# Mutating a nanobody against peptidyl-tRNA hydrolase

Target, peptidyl-tRNA hydrolase: MEDLQFKQALVVRLDLKMGRGKIAVQCSHAAVAAAEEARTGHYPWWKGWINEGQRKVALKVPTFGELAKLEKAARALRLPVYLVRDMGLTQVPPGSPTCLGIGPAPAASLDSLTGDLSLL

Starting nanobody, numbered sequentially along the chain: EVQLVESGGGTVQPGGSLRLSCEVSGTDFRIRGVGWDRQAPGKQRELVATIFNSGYTRYADSVKGRFAISRDKDKNTVYLEMNNLKPEDTAVYYCDVIYRDLVTKSLDQSWGQGTQVTVSS

A model of the two together, with the target as the first chain:
């Protein structure tokens, strides 16, 4: 199997106990918004990822605290990143962070931050 | 506990060179990535260079070809070699380290106090 150069990570916090449909929607939002950050802020990463088939990995963290630390780290290292907030039309409190999109970016760079996380 | 010591700043003439260092110390940690930012008076803080633990590097367009970021894994030290310095490079330079705490497994961040770089004739 050929190694792909780029990927995107979608990180879900488990402590909200979101249902599968909600997770799918939140991850979809994160994927689109983070990809737009890459397209406007680092076009070659975005273009390479598009050309490779938009590889994504869905990951989990136990709490918002872990999600927030991951967001801060990604921003400090200038990776494309977007934190999805639910505006309260579902089973979560209004404005709650739900999912973090990181990348598209070089896969090795994402693994530096997310390589220890469990698959969703 | 992780601690950062930045050094290597100073005053140089245009065209000169400086080497910034960010020494990371502590126990039971592993560096995941290092960013160098800078902030000139009255300006927003901006990215200068990034190095990931994979060796992947990234540079701002304004410094490409002039600056080089590198890491000495044996000493947990990250360097920013700055060549052909220009007056617009004058700023406080900050090191921002992302690391994994090997005891708690937490992904944590530390940053330095900044080091002044002044480029003037």
């Amino acid at each position: 199997m050929e190694d792909l150069q780029f990927k995107q990570a979608l990180v879900v916090r488990l402590d909200l106990k979101m249902g599968r449909g909600k997770i799918a929607v939140q991850c979809s939002h994160a994927a689109v918004a983070a990809a737009e950050e890459a397209r406007t802020g680092h076009y070659p990463w975005w273009k390479g990822w598009i050309n490779e088939g938009q590889r994504k990995v869905a990951l989990k963290v136990p709490t918002f605290g872990e999600l927030a630390k991951l967001e801060k780290a990604a921003r400090a290292l200038r990776l494309p990143v977007y934190l999805v907030r639910d505006m309260g039309l579902t089973q979560v409190p209004p404005g709650s962070p739900t999912c973090l999109g990181i990348g598209p970016a070089p896969a090795a760079s994402l693994d530096s931050l997310t390589g220890d996380l469990s698959l969703l | 506990e992780v601690q950062l010591v930045e050094s290597g700043g100073g005053t140089v003439q245009p065209g000169g060179s400086l080497r910034l260092s960010c020494e990371v110390s502590g126990t039971d940690f592993r560096i995941r990535g290092v960013g160098w930012d800078r902030q000139a008076p009255g300006k927003q803080r901006e990215l200068v260079a990034t190095i990931f633990n994979s060796g992947y590097t990234r540079y701002a367009d304004s410094v490409k070809g002039r600056f080089a970021i590198s890491r000495d894994k044996d000493k947990n030290t990250v360097y920013l070699e700055m060549n052909n310095l220009k007056p617009e490079d004058t700023a406080v330079y900050y090191c921002d380290v992302i690391y994994r705490d090997l005891v708690t497994k937490s992904l944590d961040q530390s940053w330095g106090q900044g080091t002044q770089v002044t480029v003037s004739s």

Every structure and outcome here was predicted, and none was measured.

## CDR3 and the target's Lys69

The K105G form of the binder was predicted to grip the target about as tightly as the starting design, which remained the incumbent. Neither Lys105 in CDR3 nor the glycine replacing it made a lasting contact with the target, so there was probably little to lose by removing the side chain.

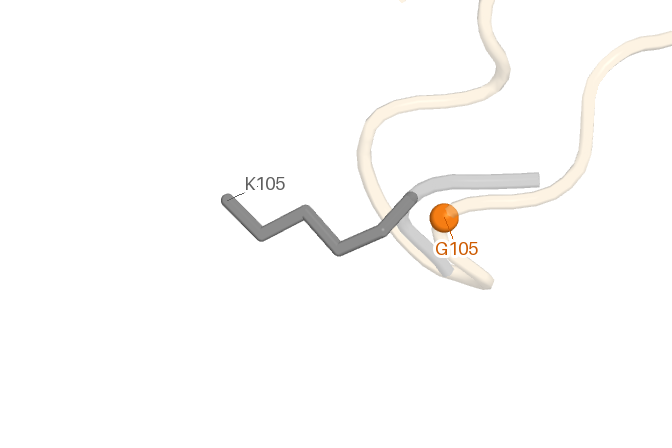
K105G, with no target residue near enough to draw; close-ups show the old side chain in gray, the new one in orange and target residues in blue. Dashes in these pictures mark polar contacts in a single prediction; a bond that most other predictions lack is treated as absent in the text.

The modelled grip of the D108R mutant loosened sharply. Asp108 in CDR3 had formed a salt bridge with the target's Lys69, and with arginine there the binder could not be placed reliably. The charge reversal probably turned an attraction into a repulsion between two positive side chains.

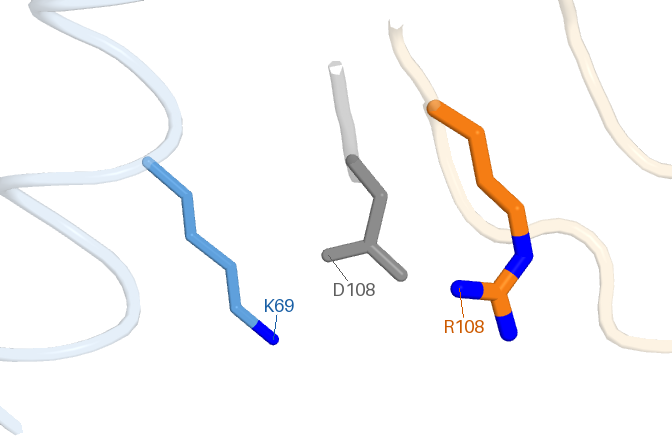
D108R beside the target's Lys69.

## CDR2 and its surroundings

Per the model, T50N probably lowered affinity for the target a great deal. Thr50 in CDR2 had rested against the target's Leu77, and the mutant had no dependable binding orientation. Asparagine lacks threonine's methyl group and brings a polar amide, which may have been a poor neighbour for leucine.

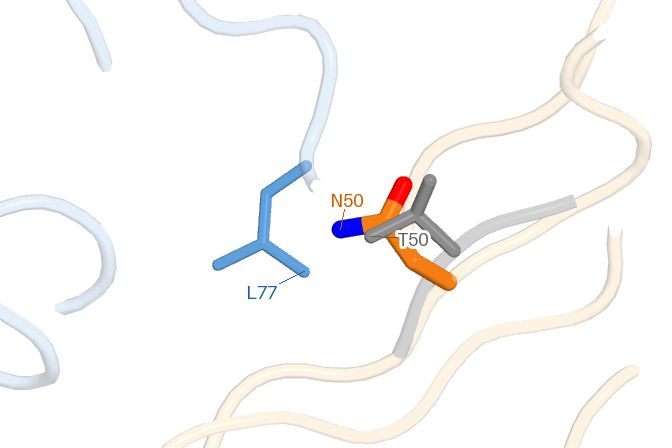
T50N with the target's Leu77.

For the S54N mutant, predicted binding improved. Ser54 in CDR2 had simply lain against the target's Ala108, while Asn54 kept that contact and added a hydrogen bond to the Ala108 backbone. The longer reach of the amide plausibly explained the gain, although other contacts shifted too.

The binder's Leu47, Phe52 and Tyr56 picked up contacts with the target's Leu77, Ser112 and Ala108, respectively. Meanwhile, the binder's Thr50 and Phe52 drew away from the target's Leu77 and Leu79, respectively, and its Tyr56 lost a hydrogen bond to the target's Trp45. The S54N mutant became the incumbent.

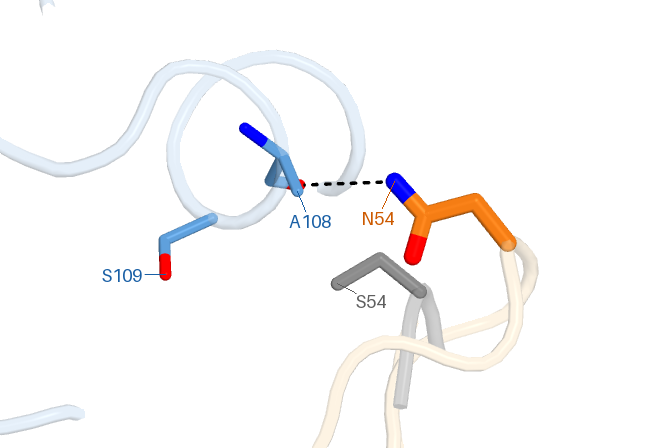
S54N with the target's Ala108 and Ser109.

When R58G, I98P and S106N went into the binder together, computed affinity fell steeply. In the incumbent, Arg58 of CDR2 had leaned on the target's Trp45 and hydrogen-bonded to its Leu77 backbone. In CDR3, Ile98 had covered the target's Ala73 and Leu77, and Ser106 had hydrogen-bonded to the target's Lys69. No trustworthy complex emerged for the mutant. Glycine removes a side chain and proline constrains the backbone, so either could have done harm, but the mutations could not be judged separately.

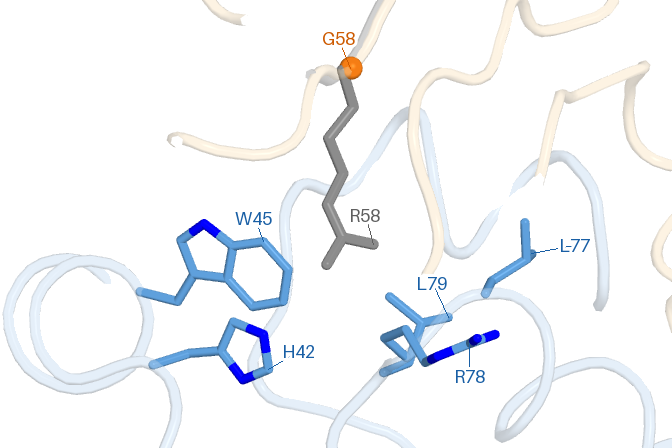
R58G, laid onto the earlier design's pose, with the target's His42, Trp45, Leu77, Arg78 and Leu79.

## Around the target's Asp116, Leu77 and Lys69

The R100K change hurt predicted binding badly. Like Arg100 before it, Lys100 in CDR3 formed a salt bridge with the target's Asp116. Elsewhere, the binder's Leu47 and Tyr56 lost their respective contacts with the target's Leu77 and Ala108, while the binder's Arg58 gained hydrogen bonds to the target's His42 and Arg78 backbone. These shifts did not clearly explain so large a loss.

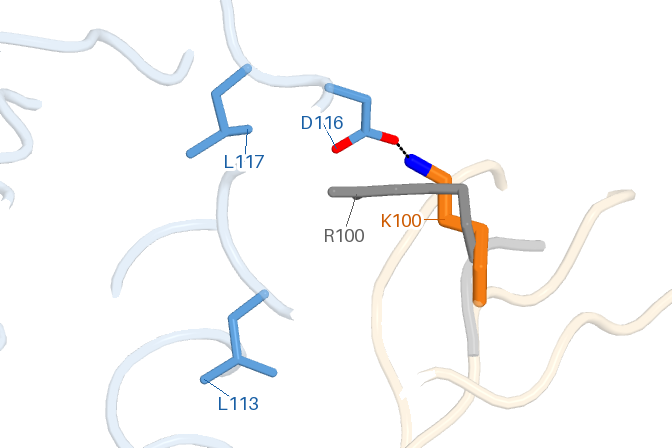
R100K with the target's Leu113, Asp116 and Leu117.

The G33A form of the binder was predicted to grip the target far more tightly. Gly33 in CDR1 had made no persistent contact, and Ala33 only grazed the target's Leu77. So light a touch hardly accounted for the gain. The methyl group may have filled a small gap, or alanine may have steadied a loop that glycine left flexible. G33A joined S54N in the incumbent.

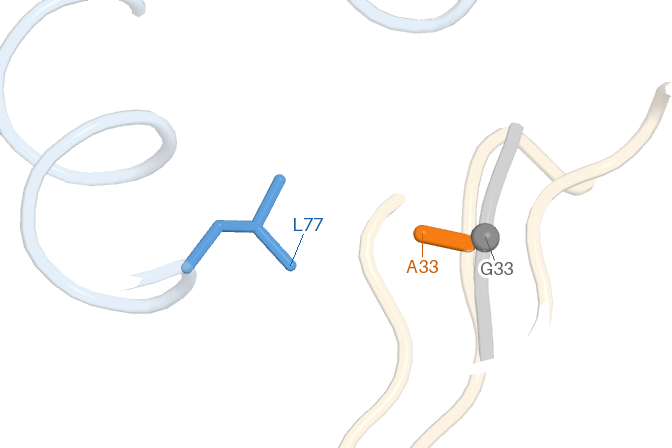
G33A beside the target's Leu77.

The modelled grip of the D108E mutant neither tightened nor loosened appreciably. Glu108 in CDR3 preserved the aspartate's salt bridge to the target's Lys69 and also lay against that lysine. Set beside D108R, this suggested that charge mattered more here than side-chain length. The incumbent stayed as it was.

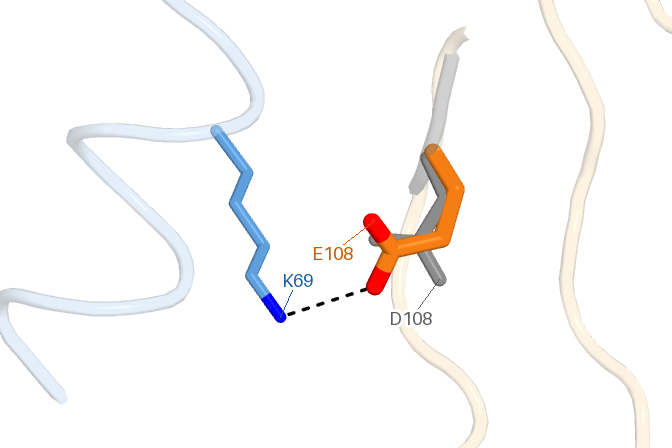
D108E with the target's Lys69.

Per the model, combining R32K, R58L and D108E probably boosted affinity. In CDR1, Arg32 had touched the target's Ser112 and hydrogen-bonded to its backbone. Lys32 kept that bond, made another to Ser112 through its own backbone, and formed a salt bridge with the target's Asp116. In CDR2, Leu58 stayed against the target's Trp45 but gave up the arginine's hydrogen bond to the target's Leu77 backbone. The binder's Glu108 maintained the bridge to the target's Lys69, and framework Leu47 lost touch with the target's Leu77.

Since D108E alone had been neutral, the gain more likely involved R32K or R58L, though neither was tested alone. All three mutations were carried forward.

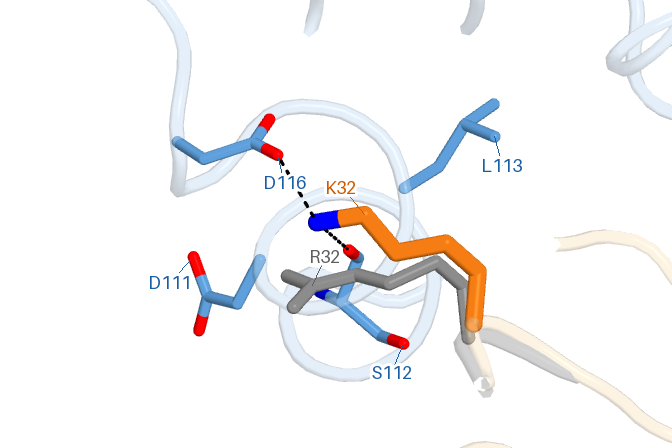
R32K with the target's Asp111, Ser112, Leu113 and Asp116.

For the R100N mutant, predicted binding persisted essentially unchanged, and the incumbent kept its arginine. Asn100 in CDR3 replaced the salt bridge to the target's Asp116 with a hydrogen bond, and the binder's Lys32 gained a contact with the target's Leu113. With Lys32 now also paired to that aspartate, a charge at position 100 may have been dispensable. That still left the earlier result with lysine unexplained.

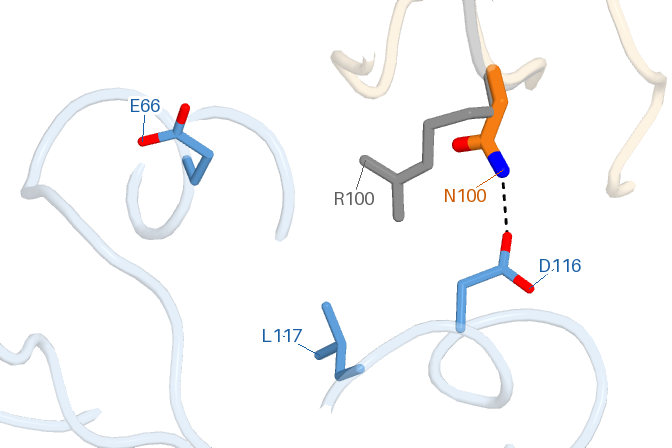
R100N with the target's Glu66, Asp116 and Leu117.

## Nonpolar contacts across the loops

When A33D, L58F and K105P were put into the binder, computed affinity dropped greatly. The incumbent's Ala33 and Lys105 had brushed the target's Leu77 and Glu66, respectively, and its Leu58 had sat against the target's Trp45. The mutant's placement was too uncertain to read contacts from. A charge beside leucine, a bulkier ring in CDR2 and a proline in CDR3 were all possible causes.

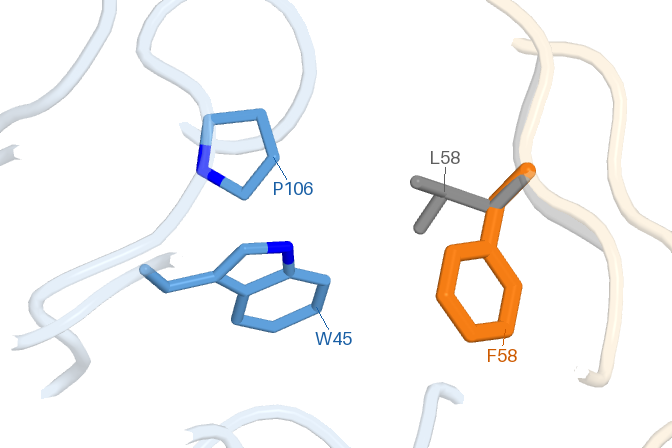
L58F, laid onto the earlier design's pose, with the target's Trp45 and Pro106.

The combined Y56R, I98P and L107D change hurt predicted binding severely. Tyr56 in CDR2 had spread over the target's Pro106, Ala108 and Ser109. In CDR3, Ile98 had met the target's Ala73 and Leu77, and Leu107 had nestled among the target's Lys69, Leu70 and Ala73. The mutant settled into no convincing complex. Replacing close-fitting, largely nonpolar side chains with charges and a proline probably spoiled the fit, though no single mutation could be blamed.

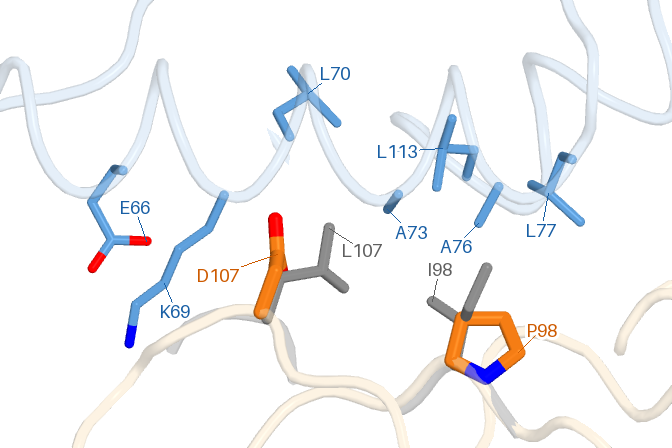
L107D and I98P, laid onto the earlier design's pose, with target residues including Lys69, Leu70, Ala73 and Leu77.

## CDR2 and the target's Ser112 helix

The N54Q form of the binder was predicted to grip the target less tightly. Asn54 had hydrogen-bonded to the target's Ala108 backbone. Gln54 instead rested on the target's Asp111 and bonded to its Ser112 through the glutamine's own backbone. The binder also lost the bond from its Lys32 backbone to the target's Ser112, and the salt bridge from framework Asp37 to the target's Arg78. An extra methylene may have carried the amide past its partner, with asparagine fitting better than either the shorter serine or the longer glutamine.

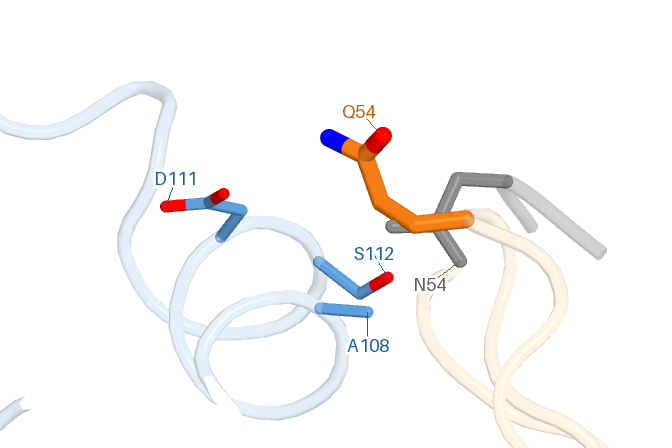
N54Q with the target's Ala108, Asp111 and Ser112.

With F52Y, N54Y and S106Y together, the modelled grip loosened drastically. The binder's Phe52 had lain across the target's Leu77, Ser109 and Ser112. Its Asn54 and Ser106 had hydrogen-bonded to the target's Ala108 backbone and Lys69, respectively. No reliable arrangement was found for the mutant. Each tyrosine was larger than the residue it replaced, so crowding was plausible, but its source could not be pinned down.

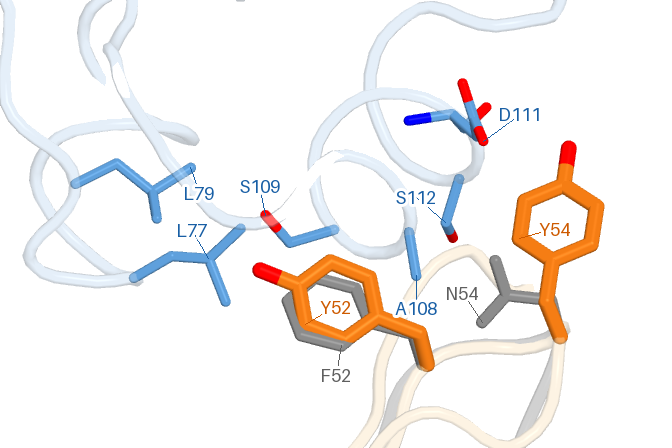
F52Y and N54Y, laid onto the earlier design's pose, with target residues including Leu77, Ala108, Ser109 and Ser112.

Per the model, F52V probably lowered affinity by a wide margin. Val52 still reached the target's Ser112, but no longer its Leu77 or Ser109. The binder's Lys32 lost its backbone hydrogen bond to that same Ser112, while framework Leu47 regained contact with the target's Leu77. Valine was probably too small to span the surface that the ring had covered.

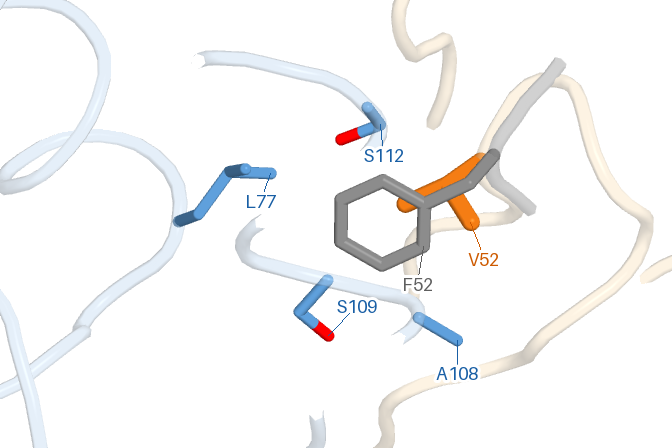
F52V with the target's Leu77, Ala108, Ser109 and Ser112.

For the F52L mutant, predicted binding deteriorated sharply. Leu52 touched the target's Leu77, Ser109 and Ser112, just as phenylalanine had. The binder's Ser106 gained a hydrogen bond to the target's Glu66, and framework Asp37 lost its bridge to the target's Arg78. The local contacts did not explain the loss, though a flat ring may have fitted this surface more closely than a branched chain.

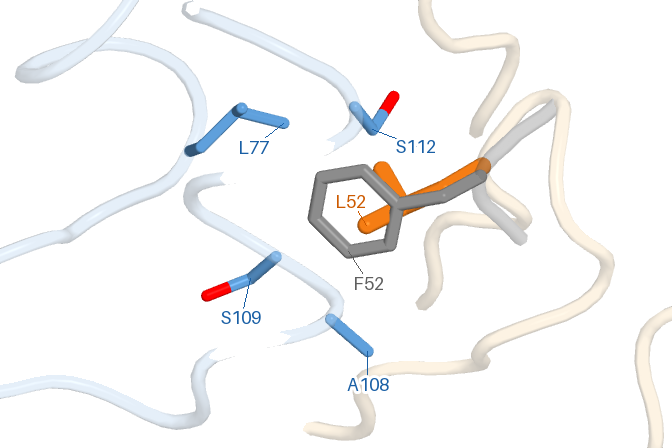
F52L with the target's Leu77, Ala108, Ser109 and Ser112.

When N53S was put into the binder, computed affinity held about level, and the incumbent was retained. Ser53 hydrogen-bonded to the target's Ser112 as Asn53 had, suggesting that either small polar side chain could serve.

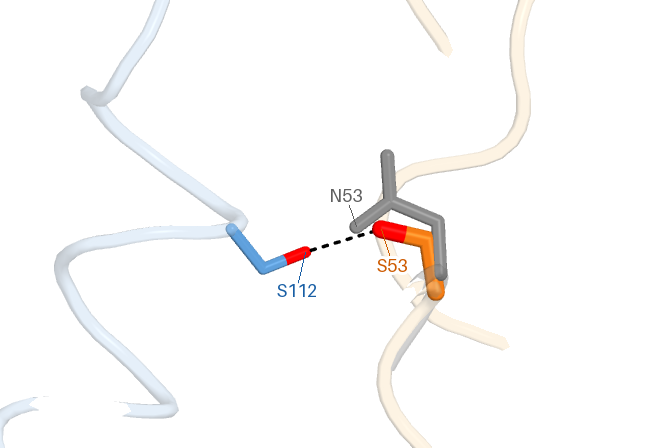
N53S beside the target's Ser112.

The F52W change hurt predicted binding, though less than valine or leucine had. Trp52 kept the contacts with the target's Ser109 and Ser112 but exchanged its Leu77 for Leu79, while the binder's Ala33 and Leu47 closed in on that Leu77. An aromatic ring seemed to suit the position, with the larger indole perhaps fitting less well than phenylalanine.

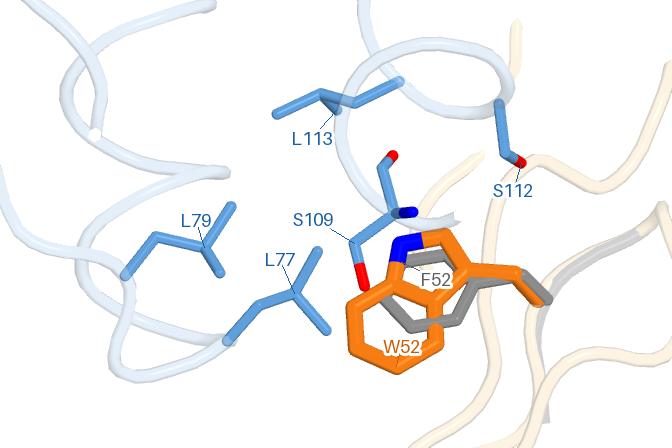
F52W with the target's Leu77, Leu79, Ser109, Ser112 and Leu113.

## The whole interface

The best design carried R32K, G33A, S54N, R58L and D108E. It was predicted to bind far better than the starting nanobody, and its interface was modelled with confidence.

Final sequence: EVQLVESGGGTVQPGGSLRLSCEVSGTDFRIKAVGWDRQAPGKQRELVATIFNNGYTLYADSVKGRFAISRDKDKNTVYLEMNNLKPEDTAVYYCDVIYRDLVTKSLEQSWGQGTQVTVSS

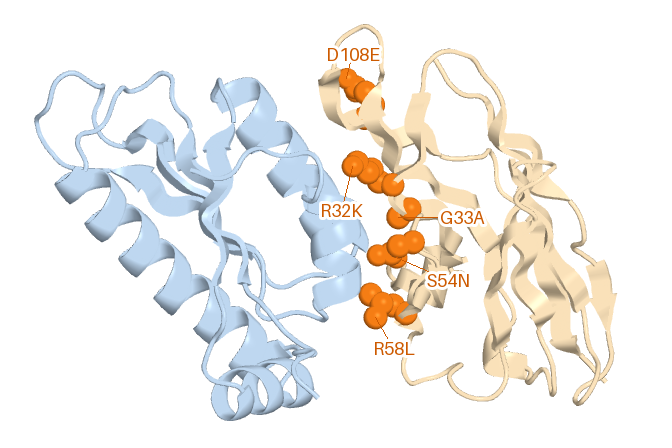
The final complex, with the target in pale blue, the binder in pale orange and the side chains that differ from the start as orange spheres.

The predictions favoured a nonpolar centre over the target's Leu70, Ala73 and Leu77, supplied by the binder's Phe52, Ile98 and Leu107. Beside it, alanine was much preferred to glycine at binder position 33. The binder's Tyr56 and Leu58 extended the cover to the target's Pro106 and Trp45. Positions 56, 58, 98 and 107 were mutated only in combinations, so their individual needs were less certain.

Around that centre, the predictions favoured short hydrogen-bonding side chains in CDR2: asparagine at 54 for the target's Ala108 backbone, and asparagine or serine at 53 for its Ser112. They also favoured an acid of either length at binder position 108, facing the target's Lys69 alongside the binder's Ser106. Framework Asp37 and Leu47 met the target's Arg78, and the binder's Arg30, Lys32 and Arg100 paired with the target's Asp116, although asparagine served about as well at 100.

The predictions argued against valine, leucine or tryptophan at binder position 52, asparagine at 50, glutamine at 54, lysine at 100 and arginine at 108. They also disfavoured combinations that brought prolines into CDR3, charges onto the nonpolar patch, or several bulkier side chains into the interface at once.